# Fitting a minibinder to an archease surface

A lone tryptophan sits on a loop at this site, offering a broad aromatic ring beside a helix rich in acidic side chains. The target is an archease domain-containing protein from Actinomycetes, and a 76-residue minibinder meets it with two helices. All structures and binding effects here are computed, not measured.

Target: MMTAADPTSGRDRAERGHRALPHTADLRIEAWAPTREGCLAEAVAATVEAFADPAGARPSREHLVELGGAGAEDRLVALLDEVVYRLDSAGEVPVATEVTWLPEGLRVRLAMADAASLAVTGAVPKAVTWHRLEFGGGPSGWRCAVTLDV

Starting binder: RRRERFEIRLRLEERRDEDTGEERPVLVPEVEFDGAPKLRVQAAAEVELRAFAEEHPSVPMREIRDARHEIYDAVR

Modelled complex:
Amino acid sequence: MMTAADPTSGRDRAERGHRALPHTADLRIEAWAPTREGCLAEAVAATVEAFADPAGARPSREHLVELGGAGAEDRLVALLDEVVYRLDSAGEVPVATEVTWLPEGLRVRLAMADAASLAVTGAVPKAVTWHRLEFGGGPSGWRCAVTLDV
Amino acid sequence: RRRERFEIRLRLEERRDEDTGEERPVLVPEVEFDGAPKLRVQAAAEVELRAFAEEHPSVPMREIRDARHEIYDAVR
Repeated sequence: MMTAADPTSGRDRAERGHRALPHTADLRIEAWAPTREGCLAEAVAATVEAFADPAGARPSREHLVELGGAGAEDRLVALLDEVVYRLDSAGEVPVATEVTWLPEGLRVRLAMADAASLAVTGAVPKAVTWHRLEFGGGPSGWRCAVTLDV
Repeated sequence: RRRERFEIRLRLEERRDEDTGEERPVLVPEVEFDGAPKLRVQAAAEVELRAFAEEHPSVPMREIRDARHEIYDAVR
């Protein structure tokens, strides 16, 4: 039985945001924001939220990293790959992200929490892929979509 | 001012675990550079890794990820 309109079901895209998208073999995420830097930060959040609940997480350390990439798509992949790599190699995830656009790449500030301190809510991504990769902007803001290998 | 020079080579190896006999592909990057900026080498690496992945779709994406970070570690 279909119910009456549900305010939560009518939610539209806010000025900034992210979400997981349905996928049959891998996980697909979407993120958006008014700026490309904000969109990248939302993409990081979507990657973490694909498998963990960061609510209440306390960051214990901070990294400032530079990541190369000539174009927007390369930079998006390098950023999300850094997140997945640090999860796998050091057991940590970013819970706050600040992105600066450089001529040949990105400077990224990552506030990290121990992954073990978060409730697991989904499959842990193993890698970022170029499959159906999207990252672009226009008058209404920036959006990306990324397929993760889980 | 001279252009900085570098070369990134990607070599695929099949490696076998001597204990289990299990074989798997391993992507081995080799990086040579002379004075090139770190970000420029990293940007070139993204191009090379993407091209490689497109040409070798059977290579697990985890190998691409690990090779990326070997390249990053080699660039100081």

Each variant is built from the best design so far and compared with it.

## The first helix and the target's glycine loop

Q: Binder Leu39 rests on target Glu66 and Leu67, and binder Glu46 on target Asp74. Should I expect L39D with E46V to change binding?

A: Yes, the prediction is much worse, with no reliable docking. Aspartate may be unwelcome near the target's acids, though either edit could be responsible.

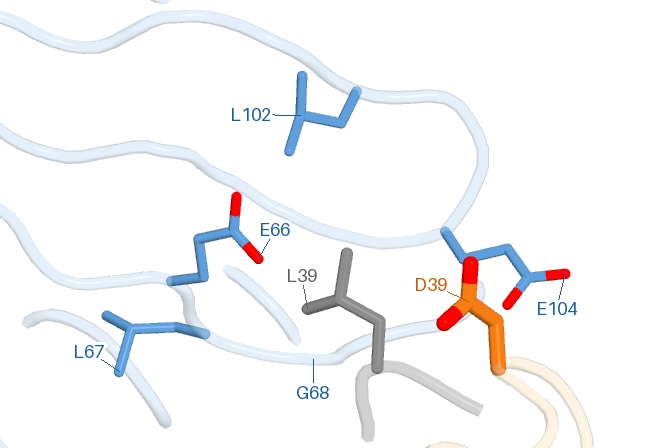
L39D overlaid on the earlier pose near target Glu66, Leu67 and Glu104, with the old side chain gray, the new one orange and target residues blue. These views use one predicted model apiece and draw its polar contacts as dashes; the text follows the consensus of the predictions, so the two can differ.

Q: Binder Lys38 has no lasting contact, while Gln42 hydrogen-bonds to the backbone of target Gly68. Would I regret ordering K38R with Q42L?

A: No, predicted binding improves, and both edits carry forward. Arg38 grazes target Glu66, and Leu42 brushes Glu66 and Gly68. Binder His69 also switches its hydrogen bond from target Asp81 to Glu82. Such light touches don't clearly explain the gain.

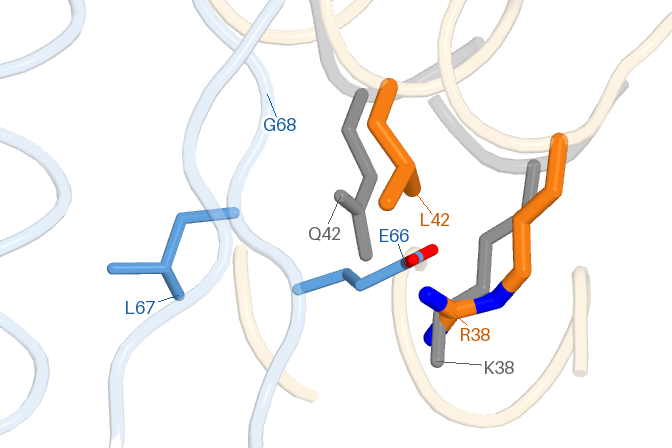
Q42L and K38R beside target Glu66, Leu67 and Gly68.

Q: Binder Leu42 skims target Glu66 and Gly68, and binder Glu46 lies against target Gly68 and Asp74. Is L42Y with E46D an upgrade or a downgrade?

A: A predicted downgrade. Tyr42 covers target Glu66 through Gly68, and Asp46 hydrogen-bonds to the backbone of Gly69 but leaves Asp74. Binder Arg40 and Ala43 lose contacts, so the new fit may come at its neighbors' expense.

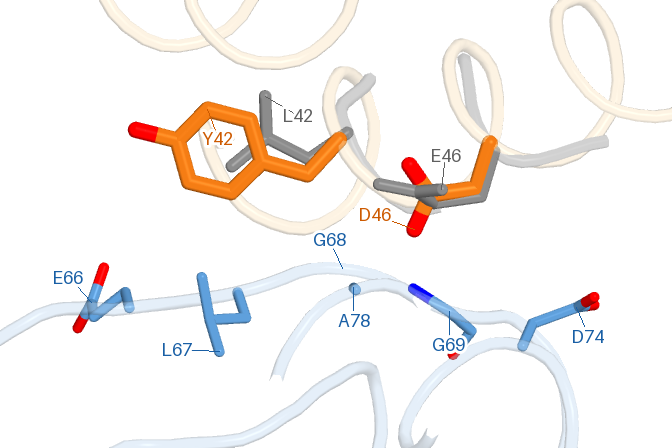
E46D and L42Y near target Glu66 through Gly69 and Asp74.

Q: Binder Leu39 now touches target Leu102, while binder Arg50 forms a salt bridge with target Glu73 and leans on Trp130. Will L39Y with R50Y leave binding intact?

A: No, modelled binding falls sharply and no dependable pose emerges. Tyrosine may crowd position 39, and it cannot supply Arg50's charge.

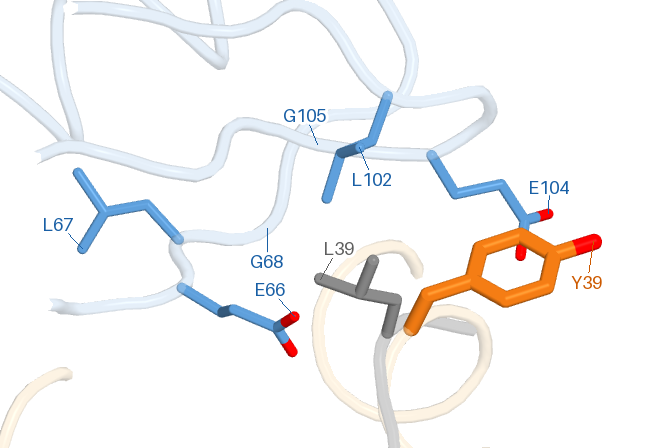
L39Y overlaid on the earlier pose near target Glu66, Leu102 and Glu104.

## The second helix and the acidic patch

Q: Binder Arg65 lies across target Asp81 and Tyr85, pairs with Asp88 and hydrogen-bonds to Lys126's backbone. Binder His69 touches target Tyr85 and hydrogen-bonds to Glu82. Is R65K with H69F an order I'd regret?

A: Probably; predicted binding is far weaker. Lys65 turns toward target Asp81, Val128 and Trp130, abandoning Asp88. Phe69 touches Asp81 and Tyr85, but its ring cannot replace the hydrogen bond. Both losses plausibly matter.

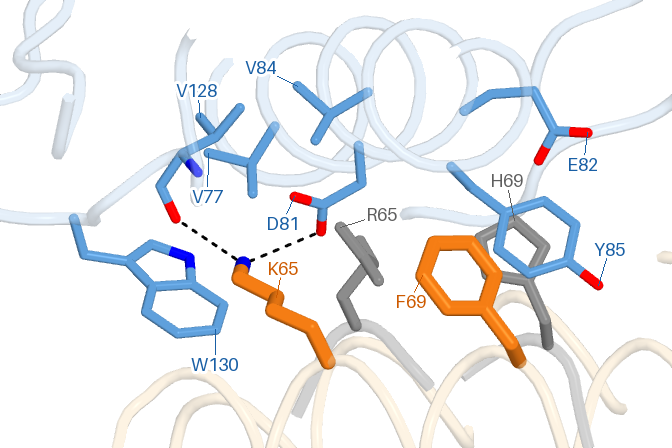
R65K and H69F among target Asp81, Glu82, Tyr85, Val128 and Trp130.

Q: Binder Arg50 and Arg65 pair with target Glu73 and Asp88, respectively. Is R50W with R65N a step up or down?

A: A long step down in the prediction, without a trustworthy pose. Removing both positive charges probably leaves the binder poorly matched to this acidic surface.

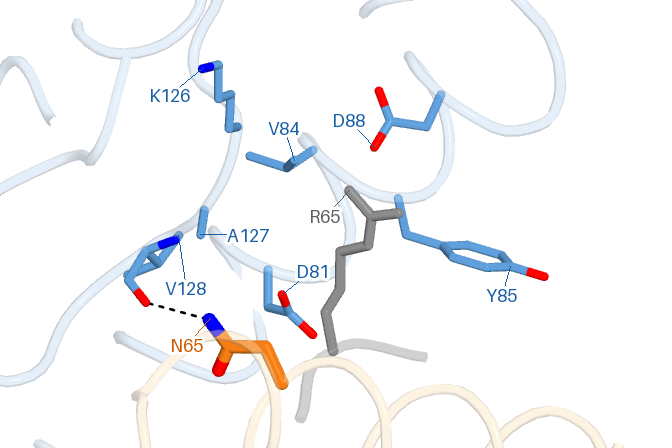
R65N near target Asp81, Tyr85, Asp88 and Lys126.

Q: Binder Leu42 brushes target Glu66 and Gly68, and binder Val47 grazes target Ala70 and Asp74. Should I expect L42S with V47D to shift binding?

A: Yes, heavily for the worse in the model. Ser42 only skims the target's glycines, while Asp47 lands near target Asp74, which binder Glu46 no longer touches. Repulsion between like charges is a likely contributor.

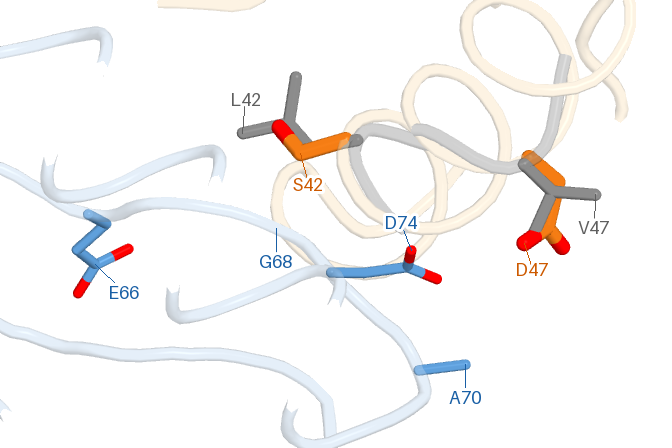
L42S and V47D near target Glu66, Gly68, Ala70 and Asp74.

Q: Binder Leu49 just reaches target Trp130, and binder Arg65 links target Asp88 and Lys126. Would I be sorry to order L49Y with R65K?

A: Probably; computed binding gets worse. Tyr49 gets no better hold on Trp130. Lys65 keeps the Asp88 salt bridge but loses the backbone hydrogen bond to Lys126, suggesting that arginine's forked tip offers more than charge.

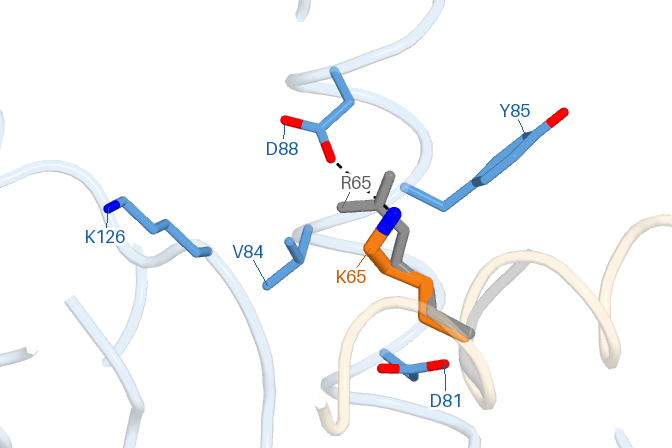
R65K beside target Asp81, Val84, Tyr85, Asp88 and Lys126.

Q: Binder Arg68 pairs with target Asp81. Binder Tyr72 rests on target Leu67 and hydrogen-bonds to Gly68's backbone. Is R68Q with Y72L an upgrade or a downgrade?

A: A severe predicted downgrade, with no convincing complex. Glutamine lacks the charge and leucine the hydroxyl, and either absence could be costly.

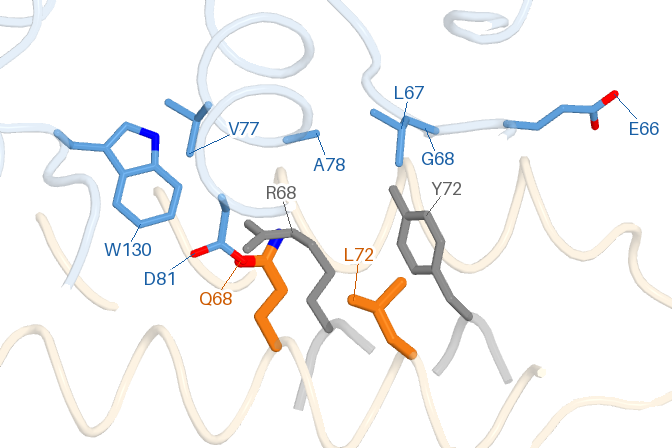
R68Q and Y72L near target Leu67, Gly68 and Asp81.

Q: Binder Leu39 sits against target Leu102, and binder Arg65 reaches target Asp88 and Lys126. Will L39A with R65K alter binding?

A: Yes, it is expected to be much worse. Ala39 touches target Glu104 instead, and Lys65 again misses Lys126. Binder Arg38 gains a salt bridge to target Glu66, apparently too little to offset lost packing at binder Arg40 and Ala43 and the edits' other costs.

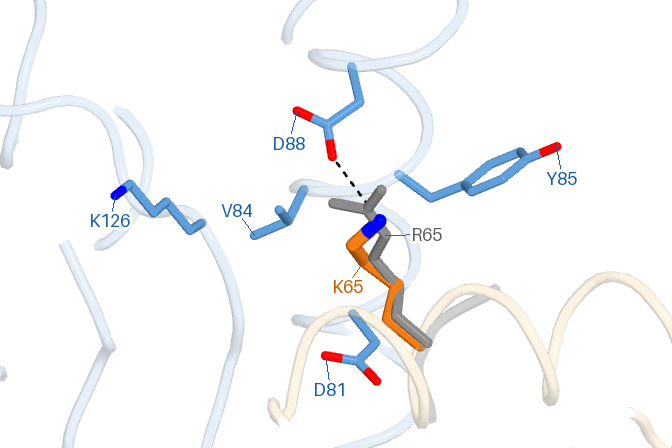
R65K with target Asp81, Tyr85, Asp88 and Lys126.

## The margins of the interface

Q: Binder Val47 lightly touches target Ala70 and Asp74, while Ser58, in a binder loop, has no regular contact. Would I regret V47A with S58G?

A: No, modelled binding improves, and both edits join the best design so far. Ala47 grazes Asp74, Gly58 stays clear, and binder Leu39 moves from target Leu102 to Glu104. A smaller side chain or a more flexible loop might help the helices settle, but the contacts leave the cause open.

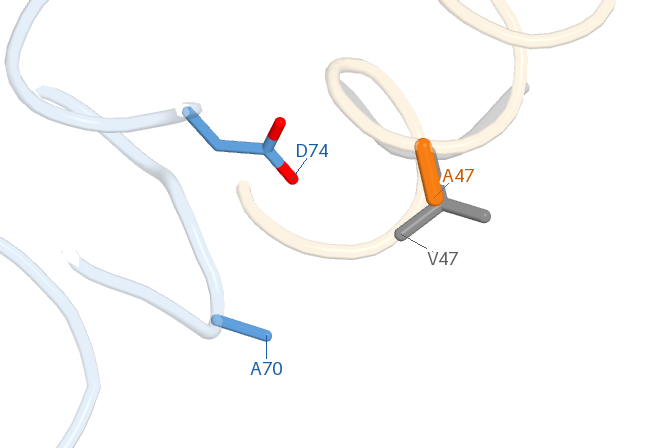
V47A beside target Ala70 and Asp74.

Q: Binder Leu39 now lies on target Glu66 and Glu104, and binder Tyr72 holds target Leu67 and Gly68. Is L39E with Y72T a step up or down?

A: A big predicted step down. Glu39 sits against target Glu104, acid on acid. Thr72 only brushes target Glu66, probably too short to replace tyrosine's packing and hydrogen bond.

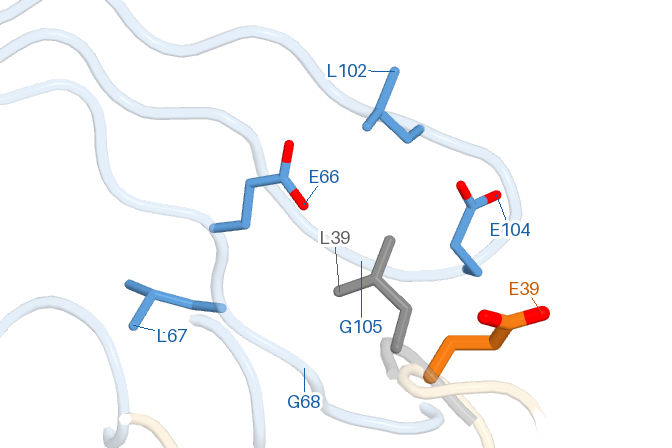
L39E near target Glu66, Leu102 and Glu104.

Q: Binder Phe33, on a strand, and Phe52, on the first helix, make no sustained target contact. Should I expect F33Y with F52Y to change binding?

A: No, predicted binding stays about the same, and the edits are not kept. Neither tyrosine engages the target, which probably explains why the added hydroxyls matter little.

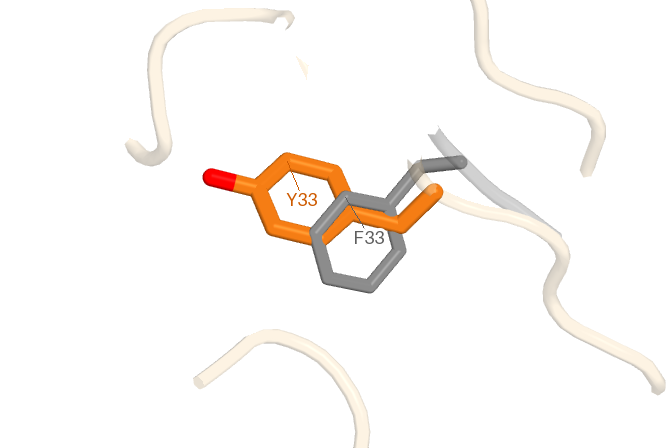
F33Y, with no target residue close enough to draw.

## Around the target's tryptophan and along the second helix

Q: Binder Ala47 skims target Asp74, and binder Leu49 skims target Trp130. Is A47V with L49G something I'd regret ordering?

A: Probably; the prediction is far worse and the pose uncertain. Earlier designs docked with Val47, so suspicion falls on Gly49, since glycine tends to destabilize helices.

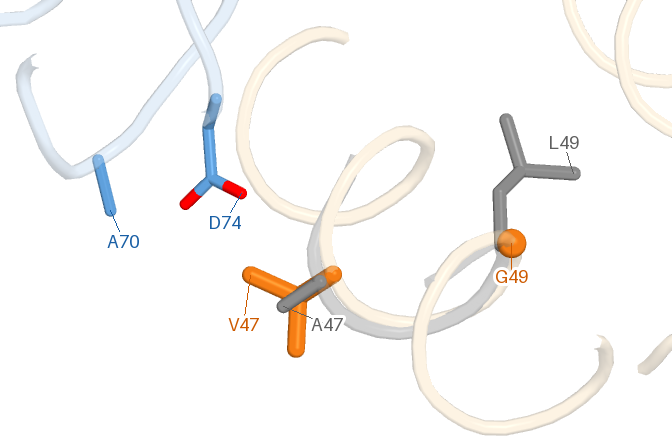
L49G and A47V, with target Ala70 and Asp74.

Q: Binder Arg50 now pairs with target Glu73 and Asp74 beside Trp130, and binder His69 hydrogen-bonds to target Glu82. Is R50Y with H69W an upgrade or a downgrade?

A: A large computed downgrade. Tyr50 still touches Trp130 but forms no salt bridges. Trp69 spreads over target Glu82, Tyr85 and Arg86 without the hydrogen bond. Aromatic bulk seems a poor substitute for these polar links.

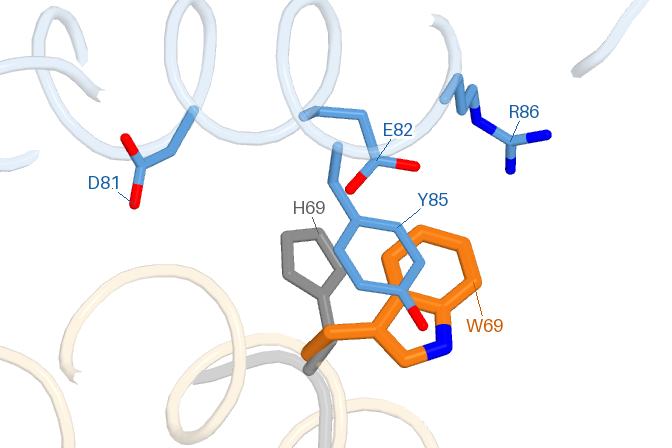
H69W beside target Asp81, Glu82, Tyr85 and Arg86.

Q: Binder Ile64 nestles against target Trp130, and binder Tyr72 meets target Leu67 and Gly68. Will I64E with Y72W leave binding intact?

A: No, predicted binding drops steeply, with no reliable placement. Glutamate puts charge into a greasy contact, and tryptophan may not reproduce tyrosine's hydrogen bond.

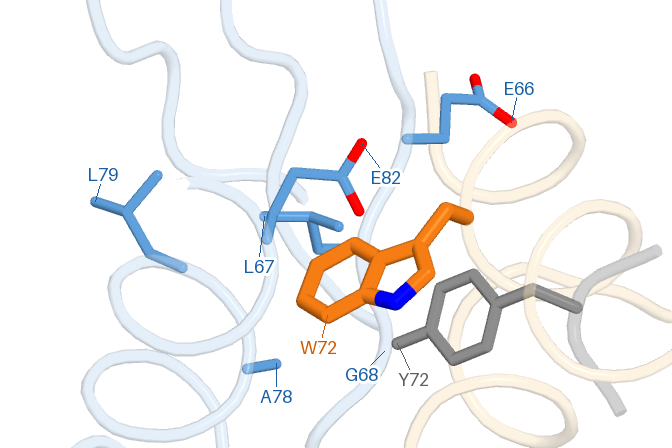
Y72W overlaid on the earlier pose near target Leu67, Gly68 and Glu82.

## The whole interface

The best design overall carries K38R, Q42L, V47A and S58G. It has a confidently modelled interface and is predicted to bind far better than the start.

Final binder: RRRERFEIRLRLEERRDEDTGEERPVLVPEVEFDGAPRLRVLAAAEAELRAFAEEHPGVPMREIRDARHEIYDAVR

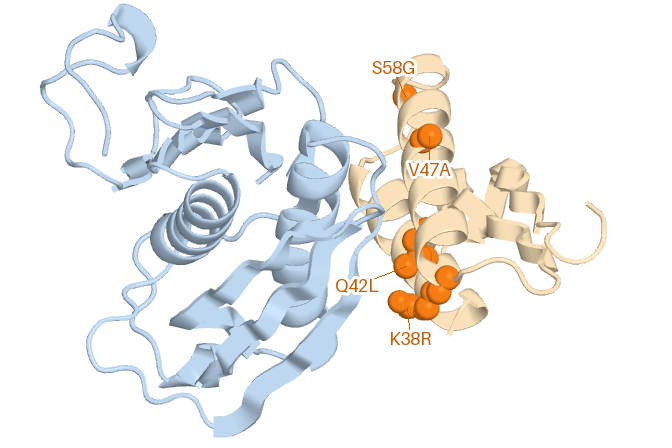
The final complex, with the target pale blue, the binder pale orange and side chains that differ from the start as orange spheres.

Because the edits came in pairs, each position's role is an inference. The predictions favor positive charge facing the target's acids: binder Arg50 at Glu73 and Asp74, Arg68 at Asp81, and Arg62 and Arg65 at Asp88. Position 65 appears to need arginine, which also reaches the backbone of target Lys126.

They also favor nonpolar binder residues around target Trp130, namely Ala53, Met61 and Ile64. Binder His69 and Tyr72 combine packing with hydrogen bonds to target Glu82 and Gly68, respectively. Along the first helix, the preferred set is leucine at 39 and 42, glutamate at 46 and alanine at 43 and 47.

The predictions argue against acids at binder positions 39, 47 and 64, glycine at 49, and trading salt bridges or hydrogen bonds for larger rings.